# Nanobody mutations against an allene oxide cyclase barrel-like protein

The target is an allene oxide cyclase barrel-like domain-containing protein from Actinomycetes.

Target sequence, possibly a single domain of the protein: MAEDKVMKFVAKPINREVFKNGSSETNIGDRSLFTHALFRDGEEVGFDGGACTVVRIEDDGRYYILCNVSMMLPEGTIAFQTFVEEVFPPPPFYAAITGGTGEYRGISGEMHIDPASPDTHYYTLYLD

Starting nanobody (VHH), numbered sequentially rather than by an antibody scheme: EVQLVESGGGLVQAGGSLRLSCVASGISIVPFIQAWYRQPPGNERDWVATINARRIRYADSVKGRFTVSRDNAKNTLYLQMNSLEPEDTATYYCWDREFFIWGQGTLVTVSS

Here is the predicted structure of the unmutated complex.
């Protein structure tokens, strides 16, 4: 049986920009772009960059985002994707690991993201 | 240039009420997402409430006692706090998601 592998990072927001695709509070196609500094064992090791797009809005104002993110690390890159209702504060959620490069070629599994505060998010990768 | 400024904190007896204000400058608070957080002495910041145009959410510990509102003409976010308890003692902060900015905070002390 394959052994389970776990990788952990702390992500700290660097910047964020929001682009509105309309004049309402929330519009289909609204997009946020962001980056985070990534820490492993307390040391900064890289950064990630990503985008979330509003793809669905309910009549009661709930809305759903599709997000894609890639982590740039010394060993290569790791990509992940999620589709969730955006709420604030965001609860912990899972993302699919969609691939990697360099030493991460062939990476698969899922990722737990705990956006514990606006300033600090915890990433836990559960690898196959 | 872009600022959030809280005011209205002070000393109040348990069971009392207090209204906090958060005035924004350099940005419009509508139609964006804002939140109230609080930091009890010696502890981390805790989420209190979030508002967008149609949805307001509250932490379980404040539901039924606290109310968030906005005055678009004054570009101001409010937190009405009723039935205050000593455990509500904290520095209260407003936060804007769009610009990822915090206010400087206003201290609320609830005496028993």
């Amino acid at each position: 049986m394959a052994e389970d592998k776990v990788m952990k990072f702390v992500a700290k927001p660097i910047n964020r920009e929001v682009f509105k695709n309309g004049s309402s509070e929330t519009n289909i196609g609204d997009r946020s772009l962001f980056t985070h500094a990534l820490f492993r064992d307390g040391e900064e090791v890289g950064f990630d960059g990503g985008a979330c797009t509003v793809v669905r809005i309910e009549d009661d104002g709930r809305y759903y985002i599709l997000c894609n993110v890639s982590m740039m690390l010394p060993e290569g890159t790791i990509a992940f994707q999620t589709f969730v209702e955006e709420v604030f504060p965001p609860p912990p959620f899972y993302a699919a690991i969609t691939g990697g490069t360099g030493e991460y070629r062939g990476i698969s599994g899922e990722m737990h993201i705990d956006p514990a505060s606006p300033d600090t998010h915890y990433y836990t990768l559960y690898l196959d | 240039e872009v600022q959030l400024v809280e005011s209205g904190g002070g000393l109040v007896q348990a069971g009392g009420s207090l209204r906090l204000s958060c005035v924004a400058s350099g940005i419009s608070i509508v139609p964006f997402i804002q939140a109230w957080y609080r930091q009890p002495p010696g502890n981390e910041r805790d989420w209190v409430a979030t508002i967008n145009a149609r949805r307001i959410r509250y932490a379980d510990s404040v539901k039924g006692r606290f109310t968030v509102s906005r005055d678009n003409a004054k570009n101001t976010l409010y937190l009405q706090m009723n039935s205050l308890e000593p455990e509500d003692t904290a520095t209260y902060y407003c936060w804007d998601r769009e610009f990822f900015i915090w206010g400087q905070g206003t201290l609320v002390t609830v005496s028993s």

All structures and binding outcomes here are computed predictions, with no experimental measurement behind them.

## Step 1: P31G

With P31G, the binder is predicted to bind just as tightly as the starting design, which remains the baseline. In CDR1, P31 rests against target E25, whereas glycine only grazes target K20 and E25. The proline's packing appears to contribute little.

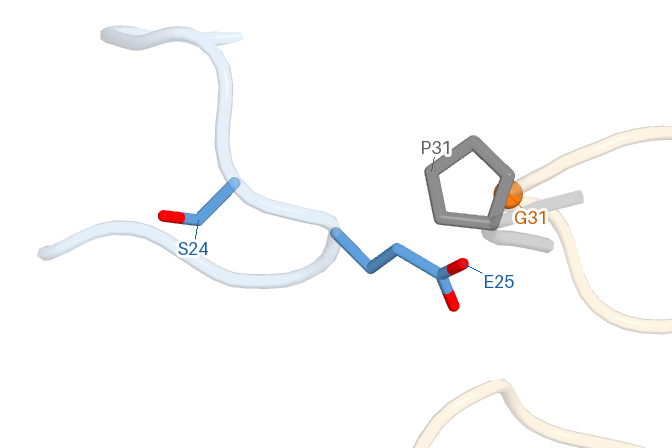
Binder P31G near target S24 and E25, with the old side chain gray, the new one orange and target residues blue. Dashes in these pictures mark polar contacts in a single prediction; the text counts only contacts that most of the models share.

## Step 2: T50S, R57I and R97I

Once T50S, R57I and R97I are introduced, the modelled binder binds about as before, and the baseline stays. In CDR2, S50 keeps the threonine's packing on target F88 and adds a hydrogen bond to its backbone, while I57 loses the arginine's bond to that backbone.

In CDR3, R97 has mixed electrostatics: it forms a salt bridge with target E86 but lies against the positive target R16. I97 gives up both and keeps only the packing on F88. Binder P31 also leaves target E25. Gains and losses may cancel, but the mutations cannot be judged separately.

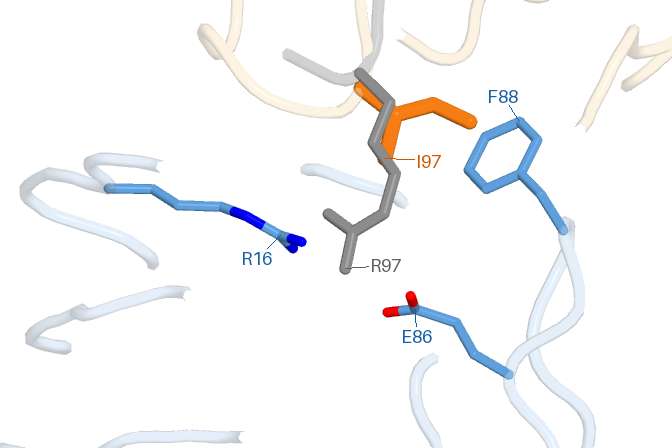
Binder R97I with target R16, E86 and F88.

## Step 3: F32L

In silico, the F32L variant's affinity is on par with the baseline, so it is not kept. The CDR1 phenylalanine lies against target K20, while the smaller leucine makes no lasting contact. The ring's packing on this lysine seems dispensable.

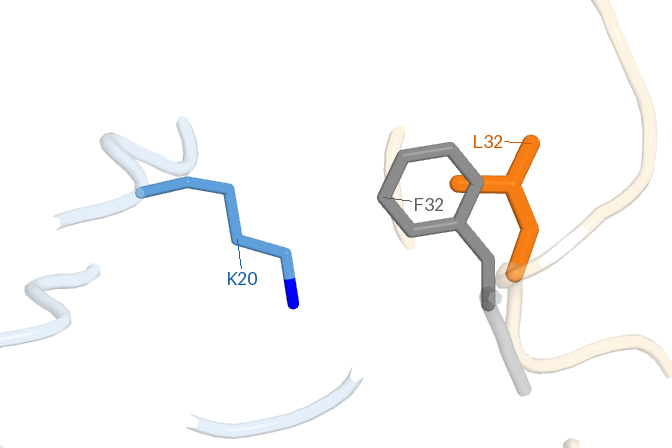
Binder F32L beside target K20.

## Step 4: R97N

R97N is expected to leave binding as is, and the baseline is unchanged. Asparagine still touches target F88 but drops both the salt bridge to target E86 and the like-charge contact with target R16, plausibly an even trade. Nearby, binder F100 shifts from target P118 to R16.

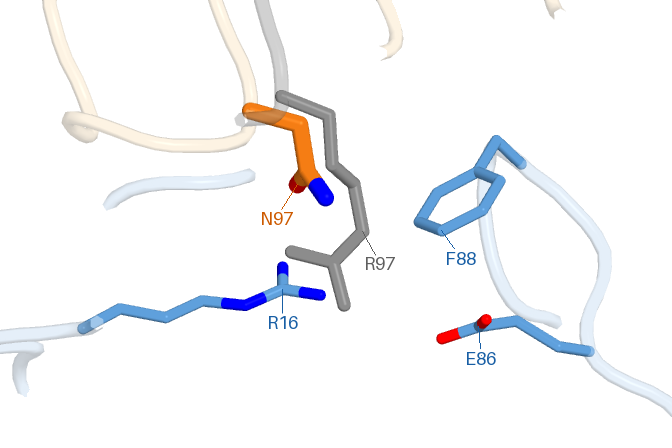
Binder R97N with target R16, E86 and F88.

## Step 5: I33Y

With I33Y, the binder is predicted to bind less tightly, and the mutation is discarded. I33 in CDR1 makes a hydrophobic contact with target F88. The tyrosine variant cannot be placed on the target reliably, so its contacts are unknown. One possibility is that a larger ring with a polar hydroxyl does not fit beside F88.

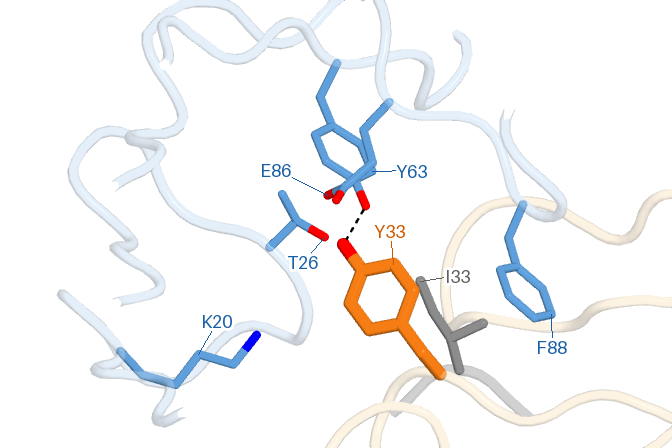
Binder I33Y with target K20, T26, Y63, E86 and F88.

## Step 6: E98Y

Once E98Y is in place, predicted binding is much as before, and the baseline stands. Both glutamate and tyrosine at this CDR3 position lie against target V18. The aromatic ring finds no new partner, which may explain why the extra bulk adds nothing.

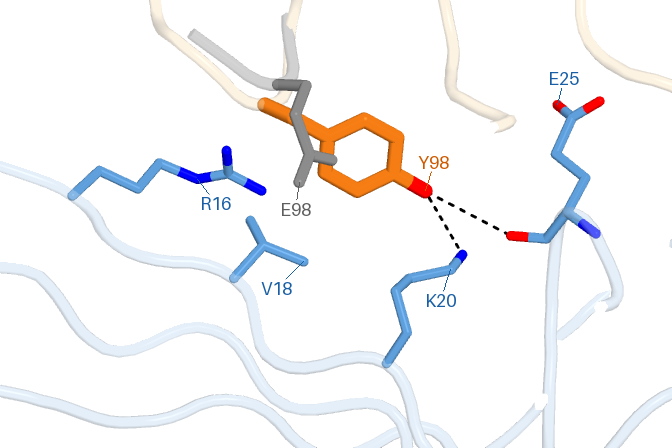
Binder E98Y with target R16, V18, K20 and E25.

## Step 7: F100L

The computed affinity of the F100L variant improves over the baseline, and it becomes the new baseline. In CDR3, F100 touches target P13 and P118. Leucine keeps P13 and exchanges P118 for target N15 and R16, so it lies along one target strand. Binder R57 also gains contact with target V87. A branched aliphatic side chain may fit this strand better than a flat ring, since the shift of F100 toward R16 in step 4 came with no net gain.

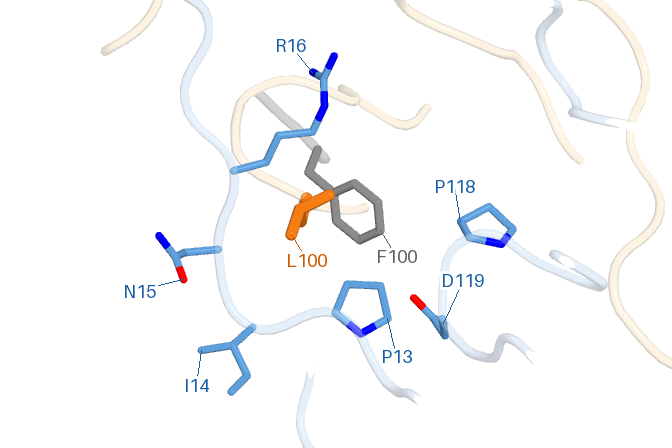
Binder F100L with target P13, I14, N15, R16, P118 and D119.

## Step 8: R97I

R97I, now alone on the L100 baseline, is expected to leave binding unchanged and is not retained. Isoleucine packs against target R16 and F88 without the arginine's charge repulsion. However, the salt bridge to target E86 is gone, and binder W95 loses contact with F88. As with asparagine, simply removing the positive charge appears insufficient.

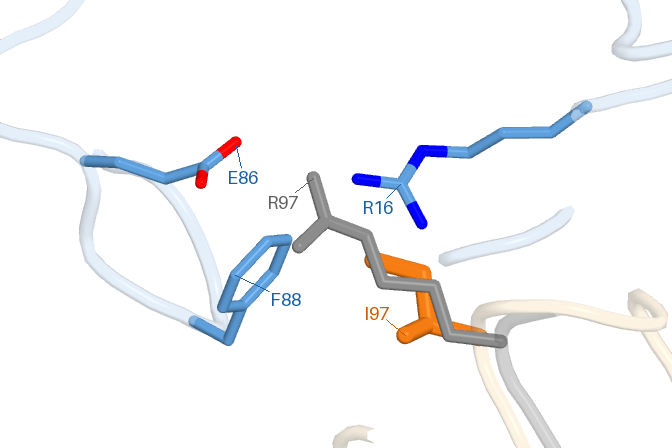
Binder R97I with target R16, E86 and F88.

## Step 9: N52M and E98N

With N52M and E98N, the binder is predicted to bind more tightly, and both mutations enter the baseline. In CDR2, N52 rests on target E25, whereas the longer, nonpolar methionine reaches target Y63, E86, V87 and F88. Its neighbor, binder A53, loses both its packing and its backbone hydrogen bond with E25.

E98 only skims target R16, E17 and V18 in the preceding baseline. N98 packs on V18 and hydrogen bonds to its backbone, a role that suits a short amide. Either mutation, or both, could account for the gain.

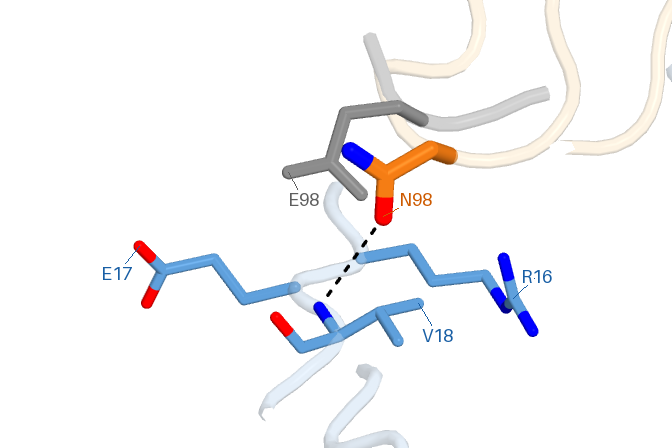
Binder E98N with target R16, E17 and V18.

## Step 10: R97D

Once R97D is introduced, the modelled binder binds more tightly, and the mutation is carried forward. Aspartate turns the like-charge contact with target R16 into a salt bridge and still packs on target F88. The bridge to target E86 is lost, as is the contact between binder P31 and target E25. Compared with asparagine and isoleucine in earlier backgrounds, the result suggests that a polar interaction with R16 is worth more than merely relieving repulsion.

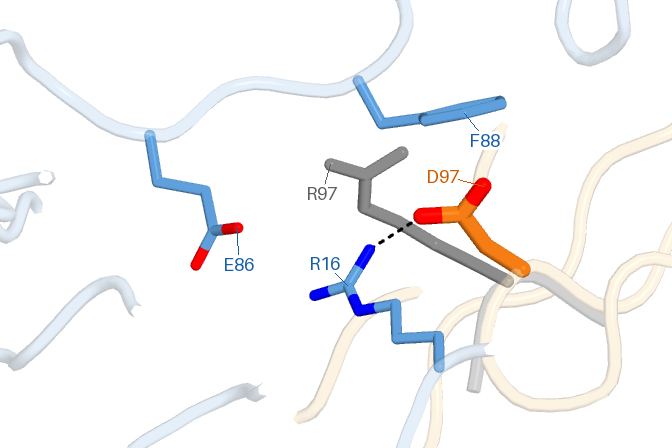
Binder R97D with target R16, E86 and F88.

## Step 11: P31G

In silico, P31G now improves affinity over the baseline and is kept. Here P31 lies against target K20 and S24, while G31 forms a backbone hydrogen bond with K20. Binder F32 regains its packing on K20, and binder A53 returns to target E25. Glycine frees a backbone NH and adds flexibility, which may let CDR1 settle differently. The same mutation is neutral in step 1, so its value appears to depend on the intervening changes.

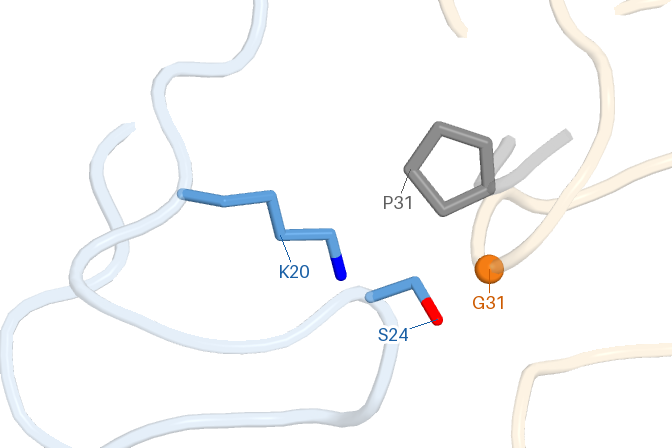
Binder P31G with target K20 and S24.

## Step 12: V30D, F32S and F99H

V30D, F32S and F99H together are expected to improve binding, and all three join the baseline. In CDR1, D30 packs on target S24, which valine only brushes, while S32 gives up the phenylalanine's contacts with target V18 and K20. In CDR3, F99 has a marginal contact with target R16, and H99 has no persistent partner.

Elsewhere, binder R54 gains a hydrogen bond to the backbone of target D59, and binder N98 loses its bond to the backbone of V18. Each mutation makes the binder more polar, but the mixed contact changes do not clearly explain the gain, and no single mutation can be credited.

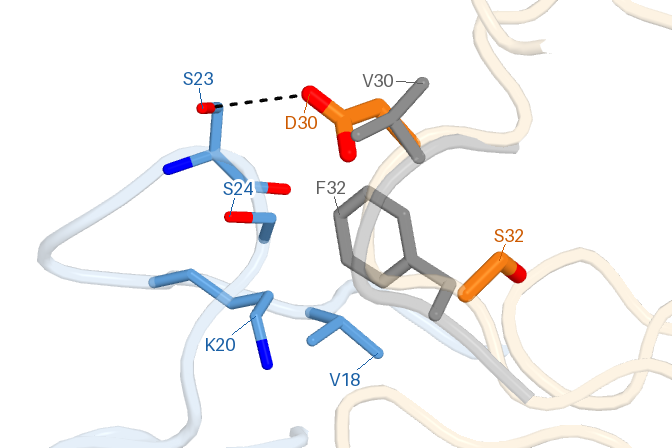
Binder V30D and F32S with target V18, K20, S23 and S24.

## Step 13: G31F and R57Y

With G31F and R57Y, the binder is predicted to bind far less tightly, and both are rejected. G31 now only grazes target K20 and S24, whereas F31 packs on target K20 and E25. Y57 loses the arginine's hydrogen bond to the backbone of target F88 and finds no stable replacement.

The disturbance spreads. Binder R55 loses its salt bridge with target E85, and binder I33 leaves target E86. Binder R54 trades its bond to target D59 for packing and a backbone hydrogen bond with E25, while binder M52 picks up target V87. The added rings may displace CDR2 from its polar partners, though which is responsible is unresolved.

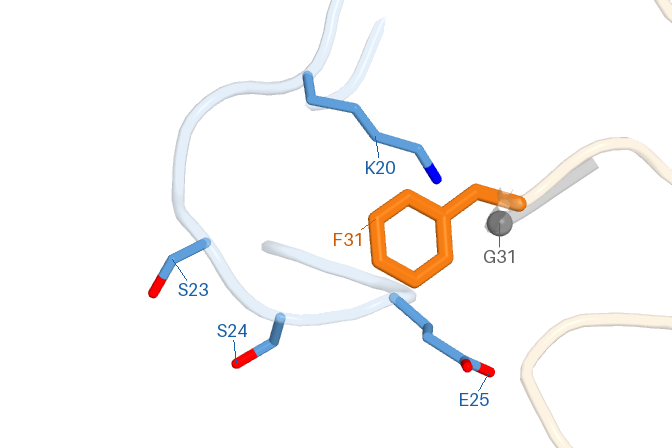
Binder G31F with target K20, S23, S24 and E25.

## Step 14: R54S

Once R54S is made, predicted binding is about as before, and the baseline keeps arginine. R54 in CDR2 hydrogen bonds to the backbone of target D59 and rests on target G61. The short serine only skims target D60 and G61, while binder M52 gains contact with target V87. The bond to D59 therefore seems nonessential.

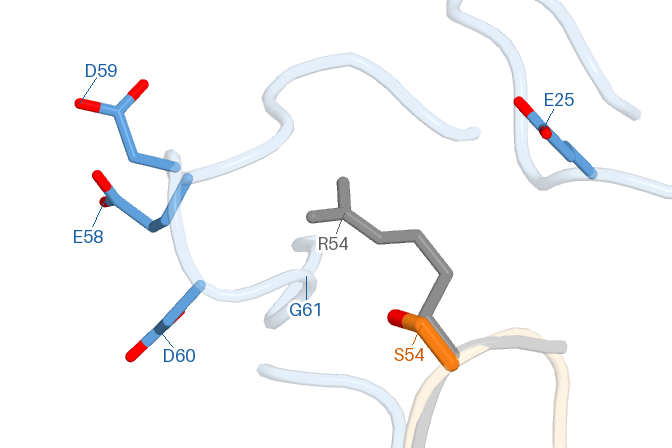
Binder R54S with target E25, E58, D59, D60 and G61.

## Step 15: A53G

The modelled affinity of the A53G variant matches the baseline, which is left unchanged. Removing the methyl group ends this CDR2 residue's contact with target E25, and binder M52 again picks up target V87. The small contact with E25 appears minor or easily offset.

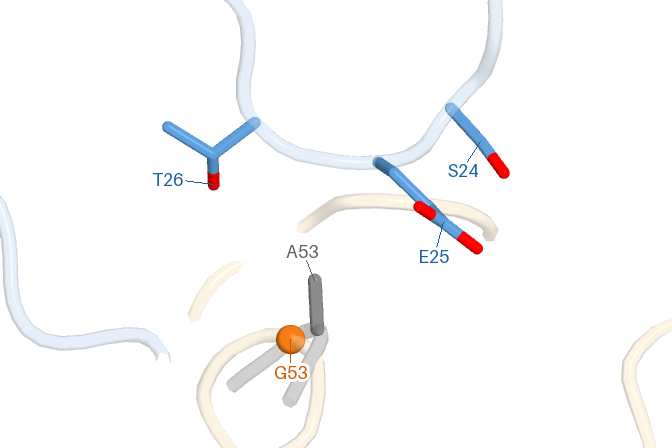
Binder A53G with target S24, E25 and T26.

## Step 16: M52Q, R55H and N98I

M52Q, R55H and N98I together are expected to weaken binding greatly, and none is kept. Q52 replaces the methionine's packing on target Y63 with hydrogen bonds to Y63 and the backbone of target F88. The shorter, largely neutral H55 touches target G61 but loses the arginine's packing on target R62 and salt bridge with target E85. I98 rests on target V18, as asparagine does.

Binder I33 also leaves target E86, and binder R54 loses its bond to target D59. The E85 salt bridge disappears in step 13 as well, making its loss a plausible cause, although neither step isolates it.

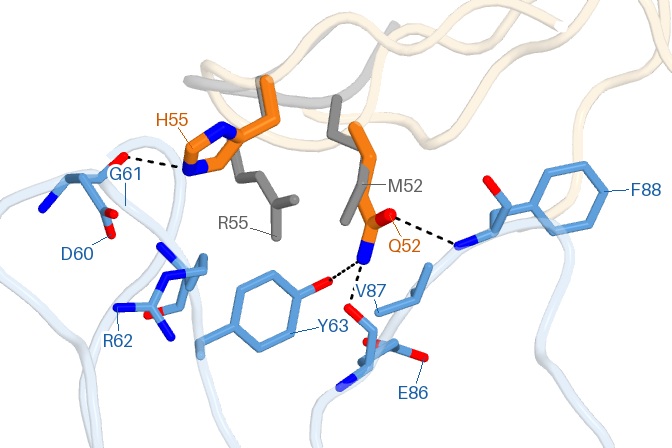
Binder R55H and M52Q with target D60, G61, R62, Y63, E86, V87 and F88.

## Step 17: R57L

With R57L, the binder is predicted to bind just as tightly, and the baseline is retained. Leucine cannot make the arginine's hydrogen bond to the backbone of target F88 and only brushes target V87 and F88. Binder M52 gains packing on V87. Losing this hydrogen bond is thus tolerated, so that loss alone is unlikely to explain step 13.

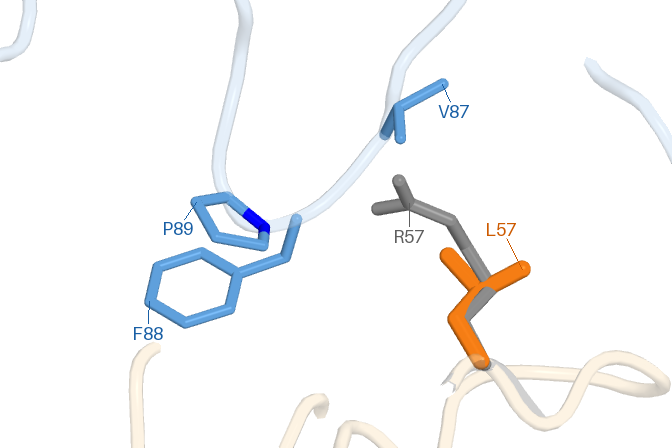
Binder R57L with target V87, F88 and P89.

## Step 18: D97H

Once D97H is introduced, the modelled binder binds as before, and the baseline keeps aspartate. In this background, D97 makes both a salt bridge and a backbone hydrogen bond with target R16. Histidine loses the bridge but keeps the hydrogen bond and the contact with target F88, and it adds packing on R16. Binder I33 leaves target E86. A negative charge is apparently not required if R16 is engaged well in other ways.

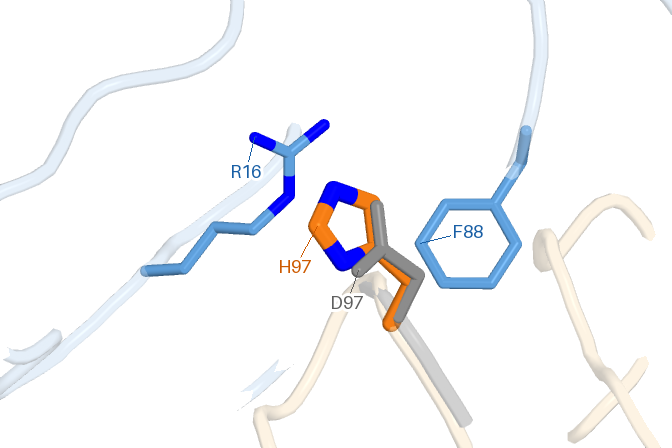
Binder D97H with target R16 and F88.

## Final design

The best design is the baseline from step 12, carrying V30D, P31G, F32S, N52M, R97D, E98N, F99H and F100L. It is predicted to bind far better than the starting design, and its interface is modelled with confidence.

Final sequence: EVQLVESGGGLVQAGGSLRLSCVASGISIDGSIQAWYRQPPGNERDWVATIMARRIRYADSVKGRFTVSRDNAKNTLYLQMNSLEPEDTATYYCWDDNHLIWGQGTLVTVSS

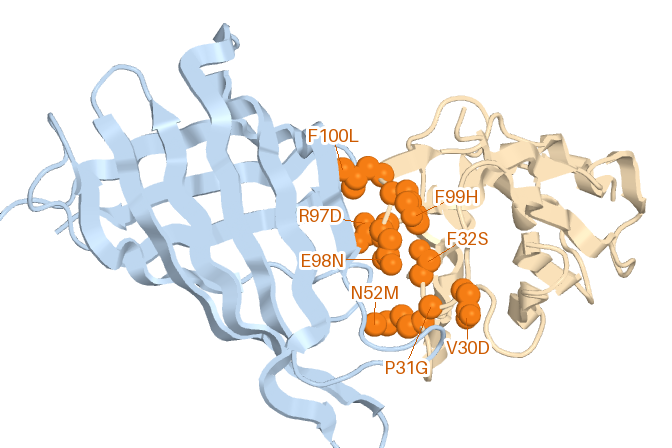
The final complex, with the target pale blue, the binder pale orange and side chains that differ from the start shown as orange spheres.

## What the target wants from a binder

The predictions favor a largely hydrophobic cradle around target F88, formed by binder I33, A35, Y37, T50 and W95, with T50 also hydrogen bonding to the F88 backbone. Binder W47 covers target P89, and Y37, W95 and W102 meet target P118, with W102 also bonding to target D119. These aromatic residues are never varied, so their importance is inferred from contacts alone.

Along the target strands from P13 to V18, the predictions favor leucine over phenylalanine at binder position 100, and aspartate or histidine at 97 to engage target R16. Binder N98 covers target V18. In CDR2, the favored arrangement places nonpolar M52 against target Y63 and positive R55 against target E85, although neither is tested alone. In CDR1, glycine at 31 helps in the later background, and a ring at 32 is unnecessary. Binder positions 53, 54 and 57 each tolerate a smaller side chain.

The predictions argue against tyrosine at binder position 33 and against keeping arginine at 97 opposite target R16. They most strongly disfavor G31F with R57Y, and M52Q with R55H and N98I, both of which break the salt bridge between binder R55 and target E85.